Scientist: The target is a type II toxin-antitoxin system VapC family toxin from Treponema sp.

Target sequence: MQSIYLLDTNIVSEITKLKPEQKVLNRIYKARNISCISSVGFDEMLYGVKKLPSCKKKDDLFSFCVDFIQSNFEIVPFDLHASWIHSDIRQRLESKGKKAPLADSMIAATAIANNLVLVTRNTKDFDEIKEVSTLMVENWFE

Starting nanobody, numbered sequentially along the chain: DVQLQASGGGSVQAGGSLRLSCVASQNVSSFYLIGWYRQVPGSQRERVALIWGDHTYYAGSVEGRFTISRDNAKNSIYLQMNNLKPEDSAVYYCRAFSNSDYWGQGTQVTVSS

Nothing here is measured: the structures and outcomes all come from a prediction model.

What does glutamate in place of the binder's Asn99, in CDR3, do?

Colleague: The design is superior by the score and becomes the running best. Asparagine only grazes the target's Gln22 and Asn26, whereas glutamate hydrogen-bonds to Asn26 through both backbone and side chain. Its longer reach probably helps it find that amide.

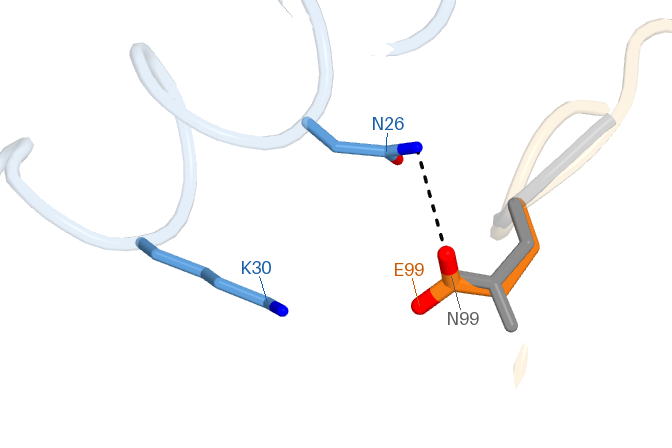
Glutamate in place of Asn99 near the target's Asn26 and Lys30, with the old side chain gray, the new one orange and target residues blue. In every panel, a dashed line is a polar contact in that particular model; the discussion ignores those that don't recur across predictions.

Scientist: And histidine in place of Phe97, in the same loop?

Colleague: This is computed to be favorable, so His97 joins Glu99 in the running best. Histidine keeps phenylalanine's packing against the target's Gln22 and Leu25, and its polar ring adds a hydrogen bond to Asn26. Other shifts may contribute: the binder's Tyr57 gains a hydrogen bond to the target's Ser71, and two like-charge pairings disappear.

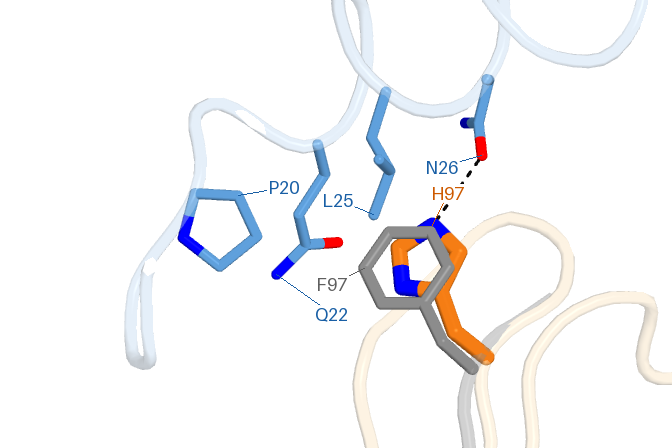
Histidine in place of Phe97, with the target's Pro20, Gln22, Leu25 and Asn26.

Scientist: What about tyrosine in place of Arg95, at the base of CDR3?

Colleague: By the score it is far inferior to the running best. Arginine lies lightly against the target's Ile15, Lys17, Leu18, Pro20 and Leu25. With tyrosine, the model cannot place the binder reliably, and such faint contacts hardly explain why.

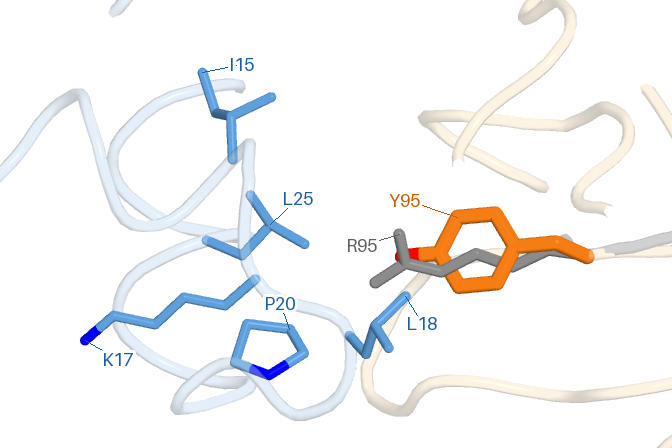
Tyrosine in place of Arg95, overlaid on the earlier pose, with the target's Ile15, Lys17, Leu18, Pro20 and Leu25.

Scientist: How does glutamine in place of Ser100, in CDR3, fare?

Colleague: It scores about level, so serine stays. Serine hydrogen-bonds to the target's Gln22, while glutamine merely brushes it. That bond appears dispensable.

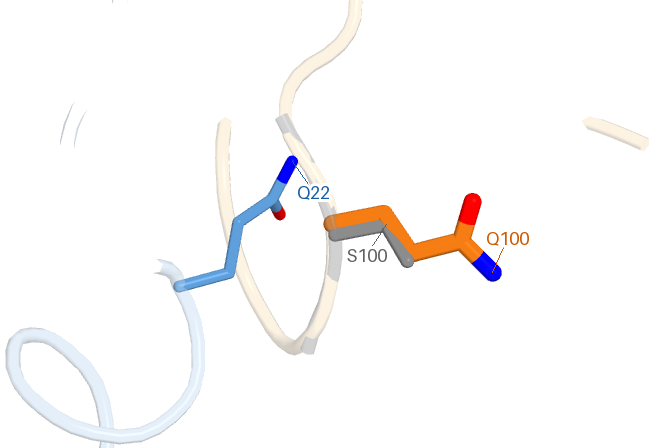
Glutamine in place of Ser100, with the target's Gln22.

Scientist: In CDR1, what comes of phenylalanine in place of Leu33?

Colleague: The change is computed to be strongly unfavorable. Phenylalanine packs against the target's Leu25, which leucine scarcely reaches, but the binder's neighboring Tyr32 loses its hydrogen bonds to Leu25 and Asn26. The added contact seems to come at that neighbor's expense.

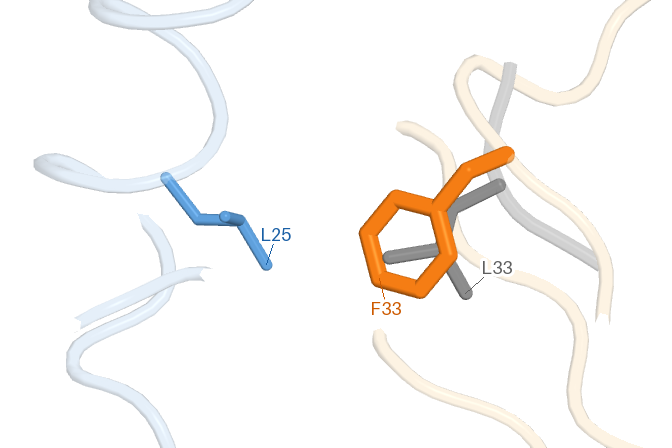
Phenylalanine in place of Leu33, with the target's Leu25.

Scientist: And glycine in place of Ala59, in CDR2?

Colleague: That design is much inferior by the score. Both residues make only glancing contact with the target's Asp60, which offers no explanation. The binder's His55 slips off the target's Ser71, so perhaps glycine's flexibility unsettles the loop.

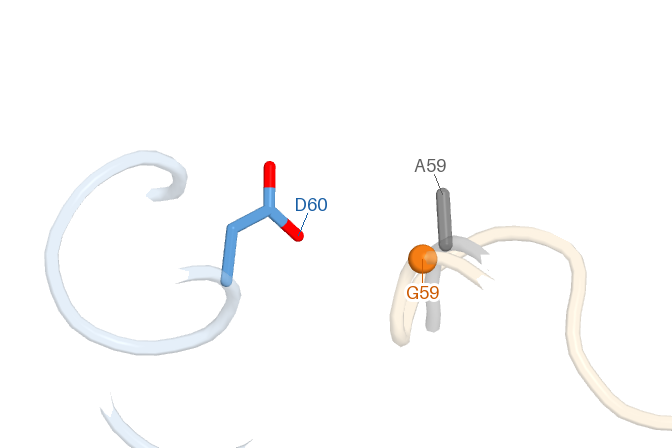
Glycine in place of Ala59, with the target's Asp60.

Scientist: What happens with proline in place of Glu99?

Colleague: It is computed to be highly unfavorable. In the running best, glutamate hydrogen-bonds to the target's Asn26 and also forms a salt bridge with Lys30. Proline has neither a charge nor a backbone NH, which may be why no dependable binding arrangement emerges.

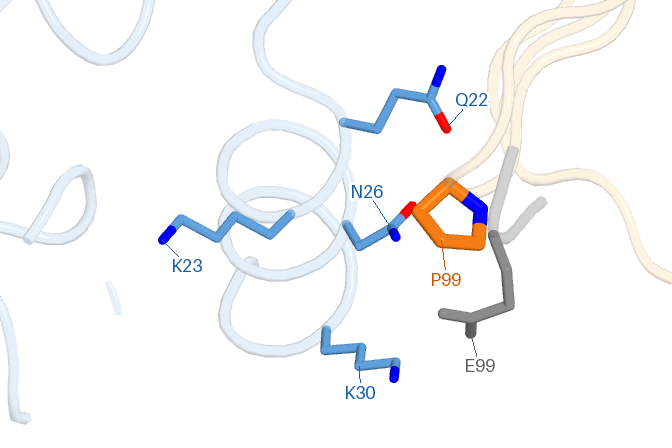
Proline in place of Glu99, overlaid on the earlier pose, with the target's Gln22, Lys23, Asn26 and Lys30.

Scientist: How about tryptophan in place of Arg95?

Colleague: The score marks it as far inferior. Arginine's light contacts around the target's Leu18 give way to an uncertain placement of the whole binder. A rigid ring may fit poorly where a flexible, charged chain sits.

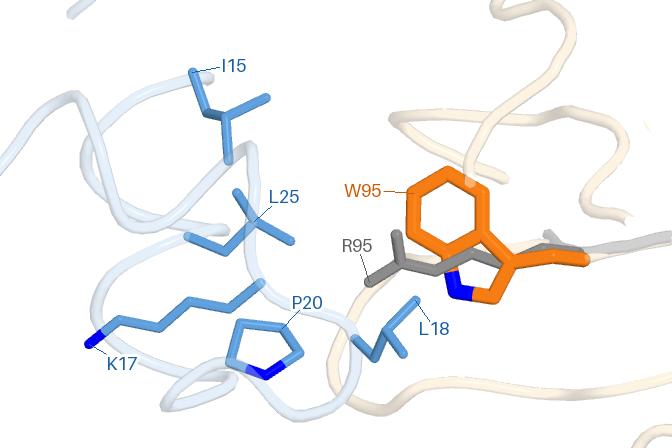
Tryptophan in place of Arg95, overlaid on the earlier pose, with the target's Ile15, Lys17, Leu18, Pro20 and Leu25.

Scientist: What does aspartate in place of Tyr57, in CDR2, give?

Colleague: A change computed to be very unfavorable. Tyrosine lies against the target's helical Phe64, Asp67 and Phe68 and hydrogen-bonds to Ser71 and Asn72. Aspartate keeps only the Phe68 contact, and the binder's Arg47 and Leu50 also leave Phe64. The ring probably anchors this whole patch.

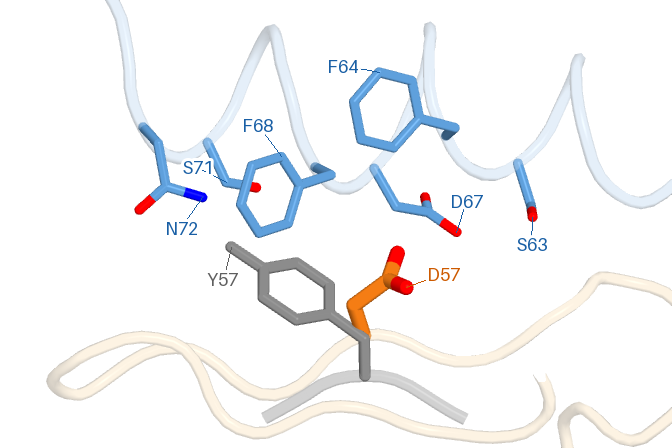
Aspartate in place of Tyr57, with the target's Ser63, Phe64, Asp67, Phe68, Ser71 and Asn72.

Scientist: And histidine in place of Arg95?

Colleague: It too is far inferior by the score, with no trustworthy model of the complex. Even a small ring fails to replace arginine beside the target's Lys17 and Leu18. Flexibility, charge or a role within the nanobody could be the reason; the contacts don't say.

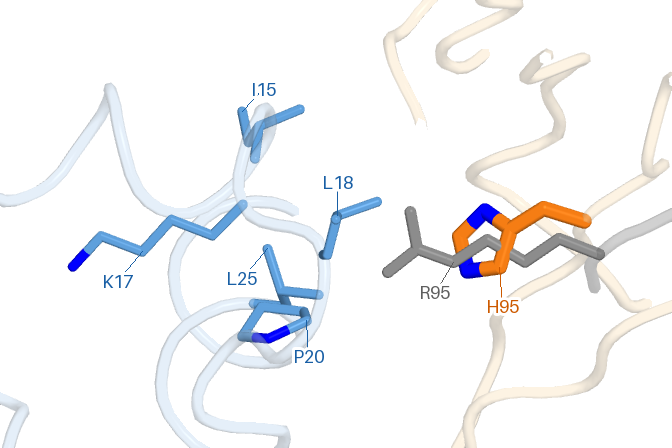
Histidine in place of Arg95, with the target's Ile15, Lys17, Leu18, Pro20 and Leu25.

Scientist: What about glutamate in place of the binder's Tyr32, in CDR1?

Colleague: This is computed to be sharply unfavorable. Tyrosine packs against the target's Tyr29 and hydrogen-bonds to the backbone of Leu25 and Asn26, as well as the Asn26 side chain. Glutamate offers no ring or hydroxyl, and the binder's position becomes uncertain.

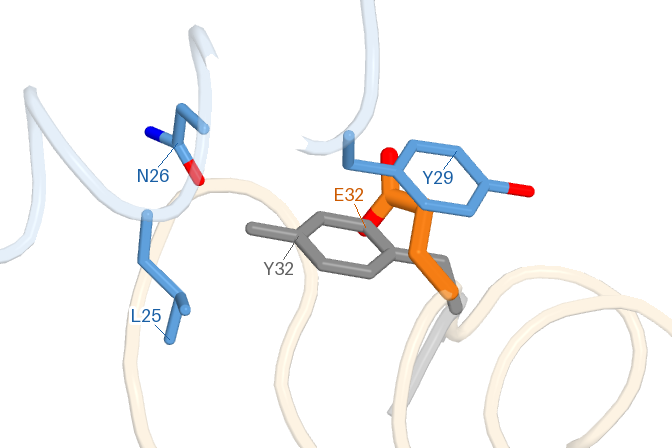
Glutamate in place of Tyr32, with the target's Leu25, Asn26 and Tyr29.

Scientist: And with histidine in place of Tyr32?

Colleague: By the score, the design is greatly inferior. Histidine retains the packing on the target's Tyr29 and a hydrogen bond to Asn26, but both bonds to the target's backbone go. A ring alone seems insufficient without the reach of tyrosine's hydroxyl.

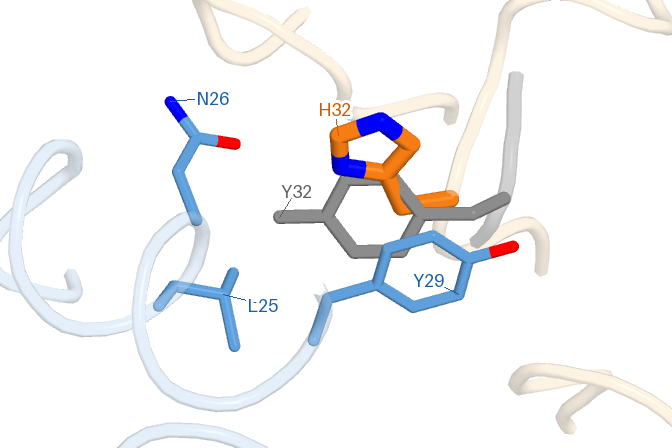
Histidine in place of Tyr32, with the target's Leu25, Asn26 and Tyr29.

Scientist: How does methionine in place of Leu33 compare?

Colleague: It is inferior by the score, though less so than phenylalanine. It also presses closer to the target's Leu25 than leucine does, while the binder's Trp52 loses contact with the target's Ile28. Tighter packing here apparently disturbs more useful contacts nearby.

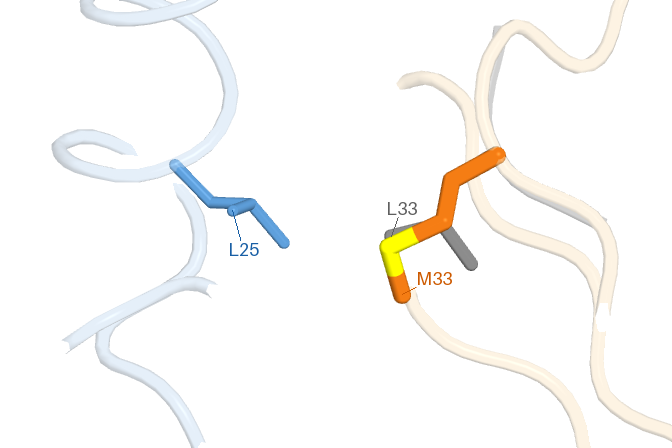
Methionine in place of Leu33, with the target's Leu25.

Scientist: What comes of lysine in place of the binder's Tyr57?

Colleague: The change is computed to be heavily unfavorable, and the model settles on no reliable complex. Lysine could in principle pair with the target's Asp67, but its slender chain is probably a poor substitute for a ring against Phe64 and Phe68.

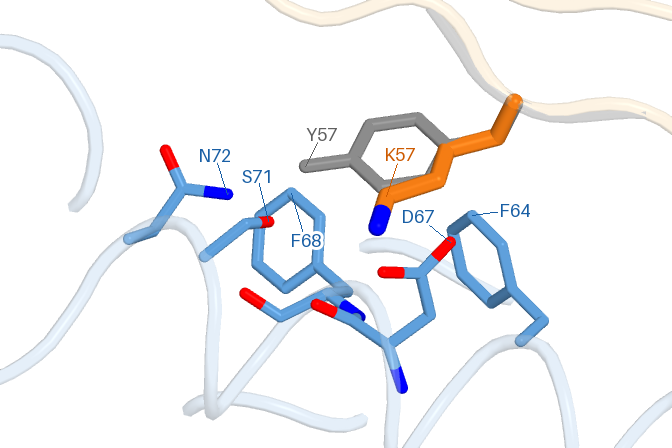
Lysine in place of Tyr57, overlaid on the earlier pose, with the target's Phe64, Asp67, Phe68, Ser71 and Asn72.

Scientist: And isoleucine in place of Tyr57?

Colleague: Far inferior by the score, again with the binding geometry unresolved. Isoleucine is hydrophobic, but lacks tyrosine's flat face and cannot make its side-chain hydrogen bonds to the target's Ser71 and Asn72. The site seems to need more than a nonpolar side chain.

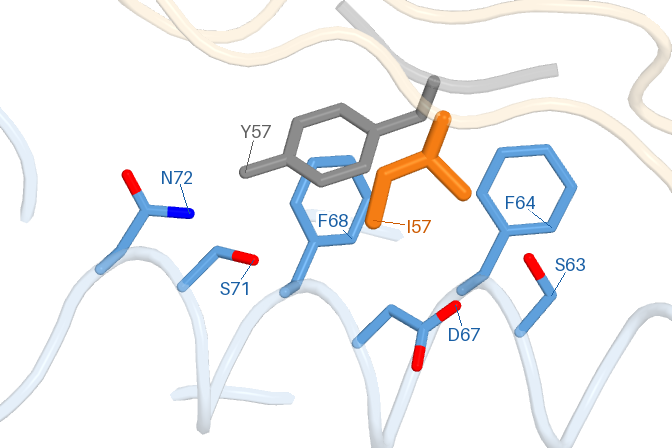
Isoleucine in place of Tyr57, with the target's Ser63, Phe64, Asp67, Phe68, Ser71 and Asn72.

Scientist: What does threonine in place of Ser100 do?

Colleague: It is computed to be roughly neutral, and serine is kept. Threonine trades the hydrogen bond to the target's Gln22 for packing against it, again suggesting a tolerant position.

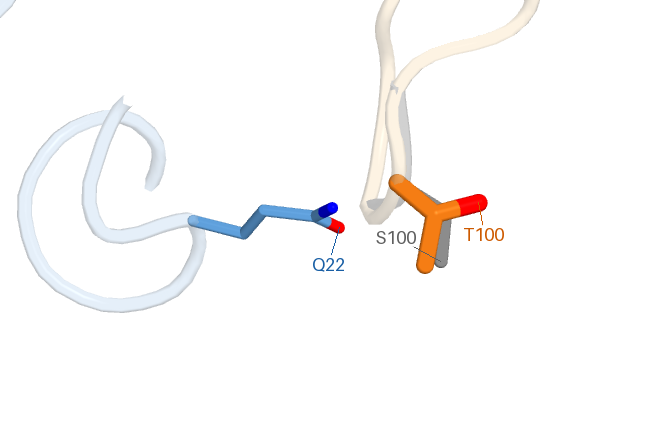
Threonine in place of Ser100, with the target's Gln22.

Scientist: And arginine in place of Glu99?

Colleague: That is computed to be strongly unfavorable. Glutamate's bonds to the target's Asn26 and Lys30 give way to a complex too uncertain to interpret. A positive charge facing Lys30 would plausibly turn attraction into repulsion.

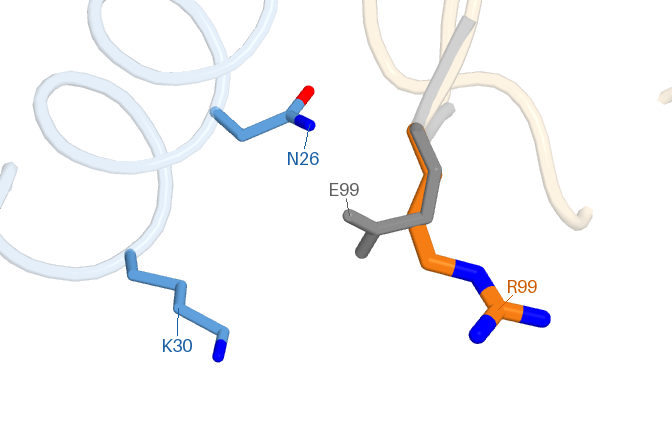
Arginine in place of Glu99, with the target's Asn26 and Lys30.

Scientist: Which design is best overall?

Colleague: The one with glutamate in place of Asn99 and histidine in place of Phe97. It is far superior to the start by the score, and its interface is predicted with confidence.

Its sequence is: DVQLQASGGGSVQAGGSLRLSCVASQNVSSFYLIGWYRQVPGSQRERVALIWGDHTYYAGSVEGRFTISRDNAKNSIYLQMNNLKPEDSAVYYCRAHSESDYWGQGTQVTVSS

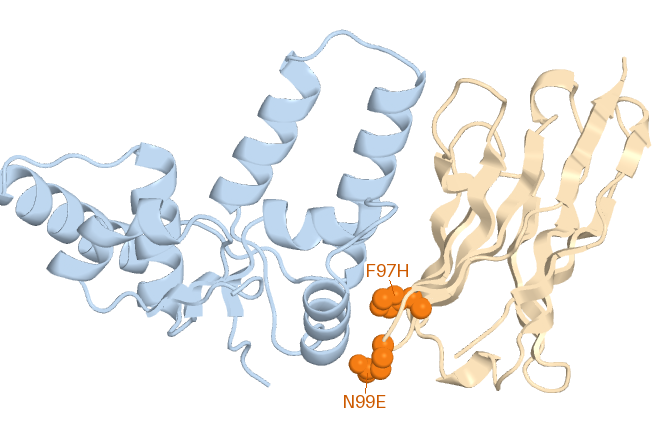
The final complex, with the target pale blue, the binder pale orange and the side chains that differ from the start as orange spheres.

Scientist: So what does this target want from a binder?

Colleague: The predictions favor surrounding the target's Asn26 with hydrogen-bond partners: tyrosine at binder position 32, histidine at 97 and glutamate at 99, which also pairs with the target's Lys30. They favor tyrosine at binder position 57, its ring against the target's Phe64 and Phe68 and its hydroxyl within reach of polar neighbors. The binder's Trp52 covers the hydrophobic surface between these patches, and its Tyr37, Arg45 and Trp103 meet the target's Leu18, though none of those four is varied here.

On the binder, Arg95, Leu33 and Ala59 are best kept despite their light contacts, while position 100 accepts serine, threonine or glutamine. The predictions argue against rings at 95, proline or arginine at 99, glycine at 59, replacing Tyr32 or Tyr57, and extra packing at 33 that costs other residues their contacts.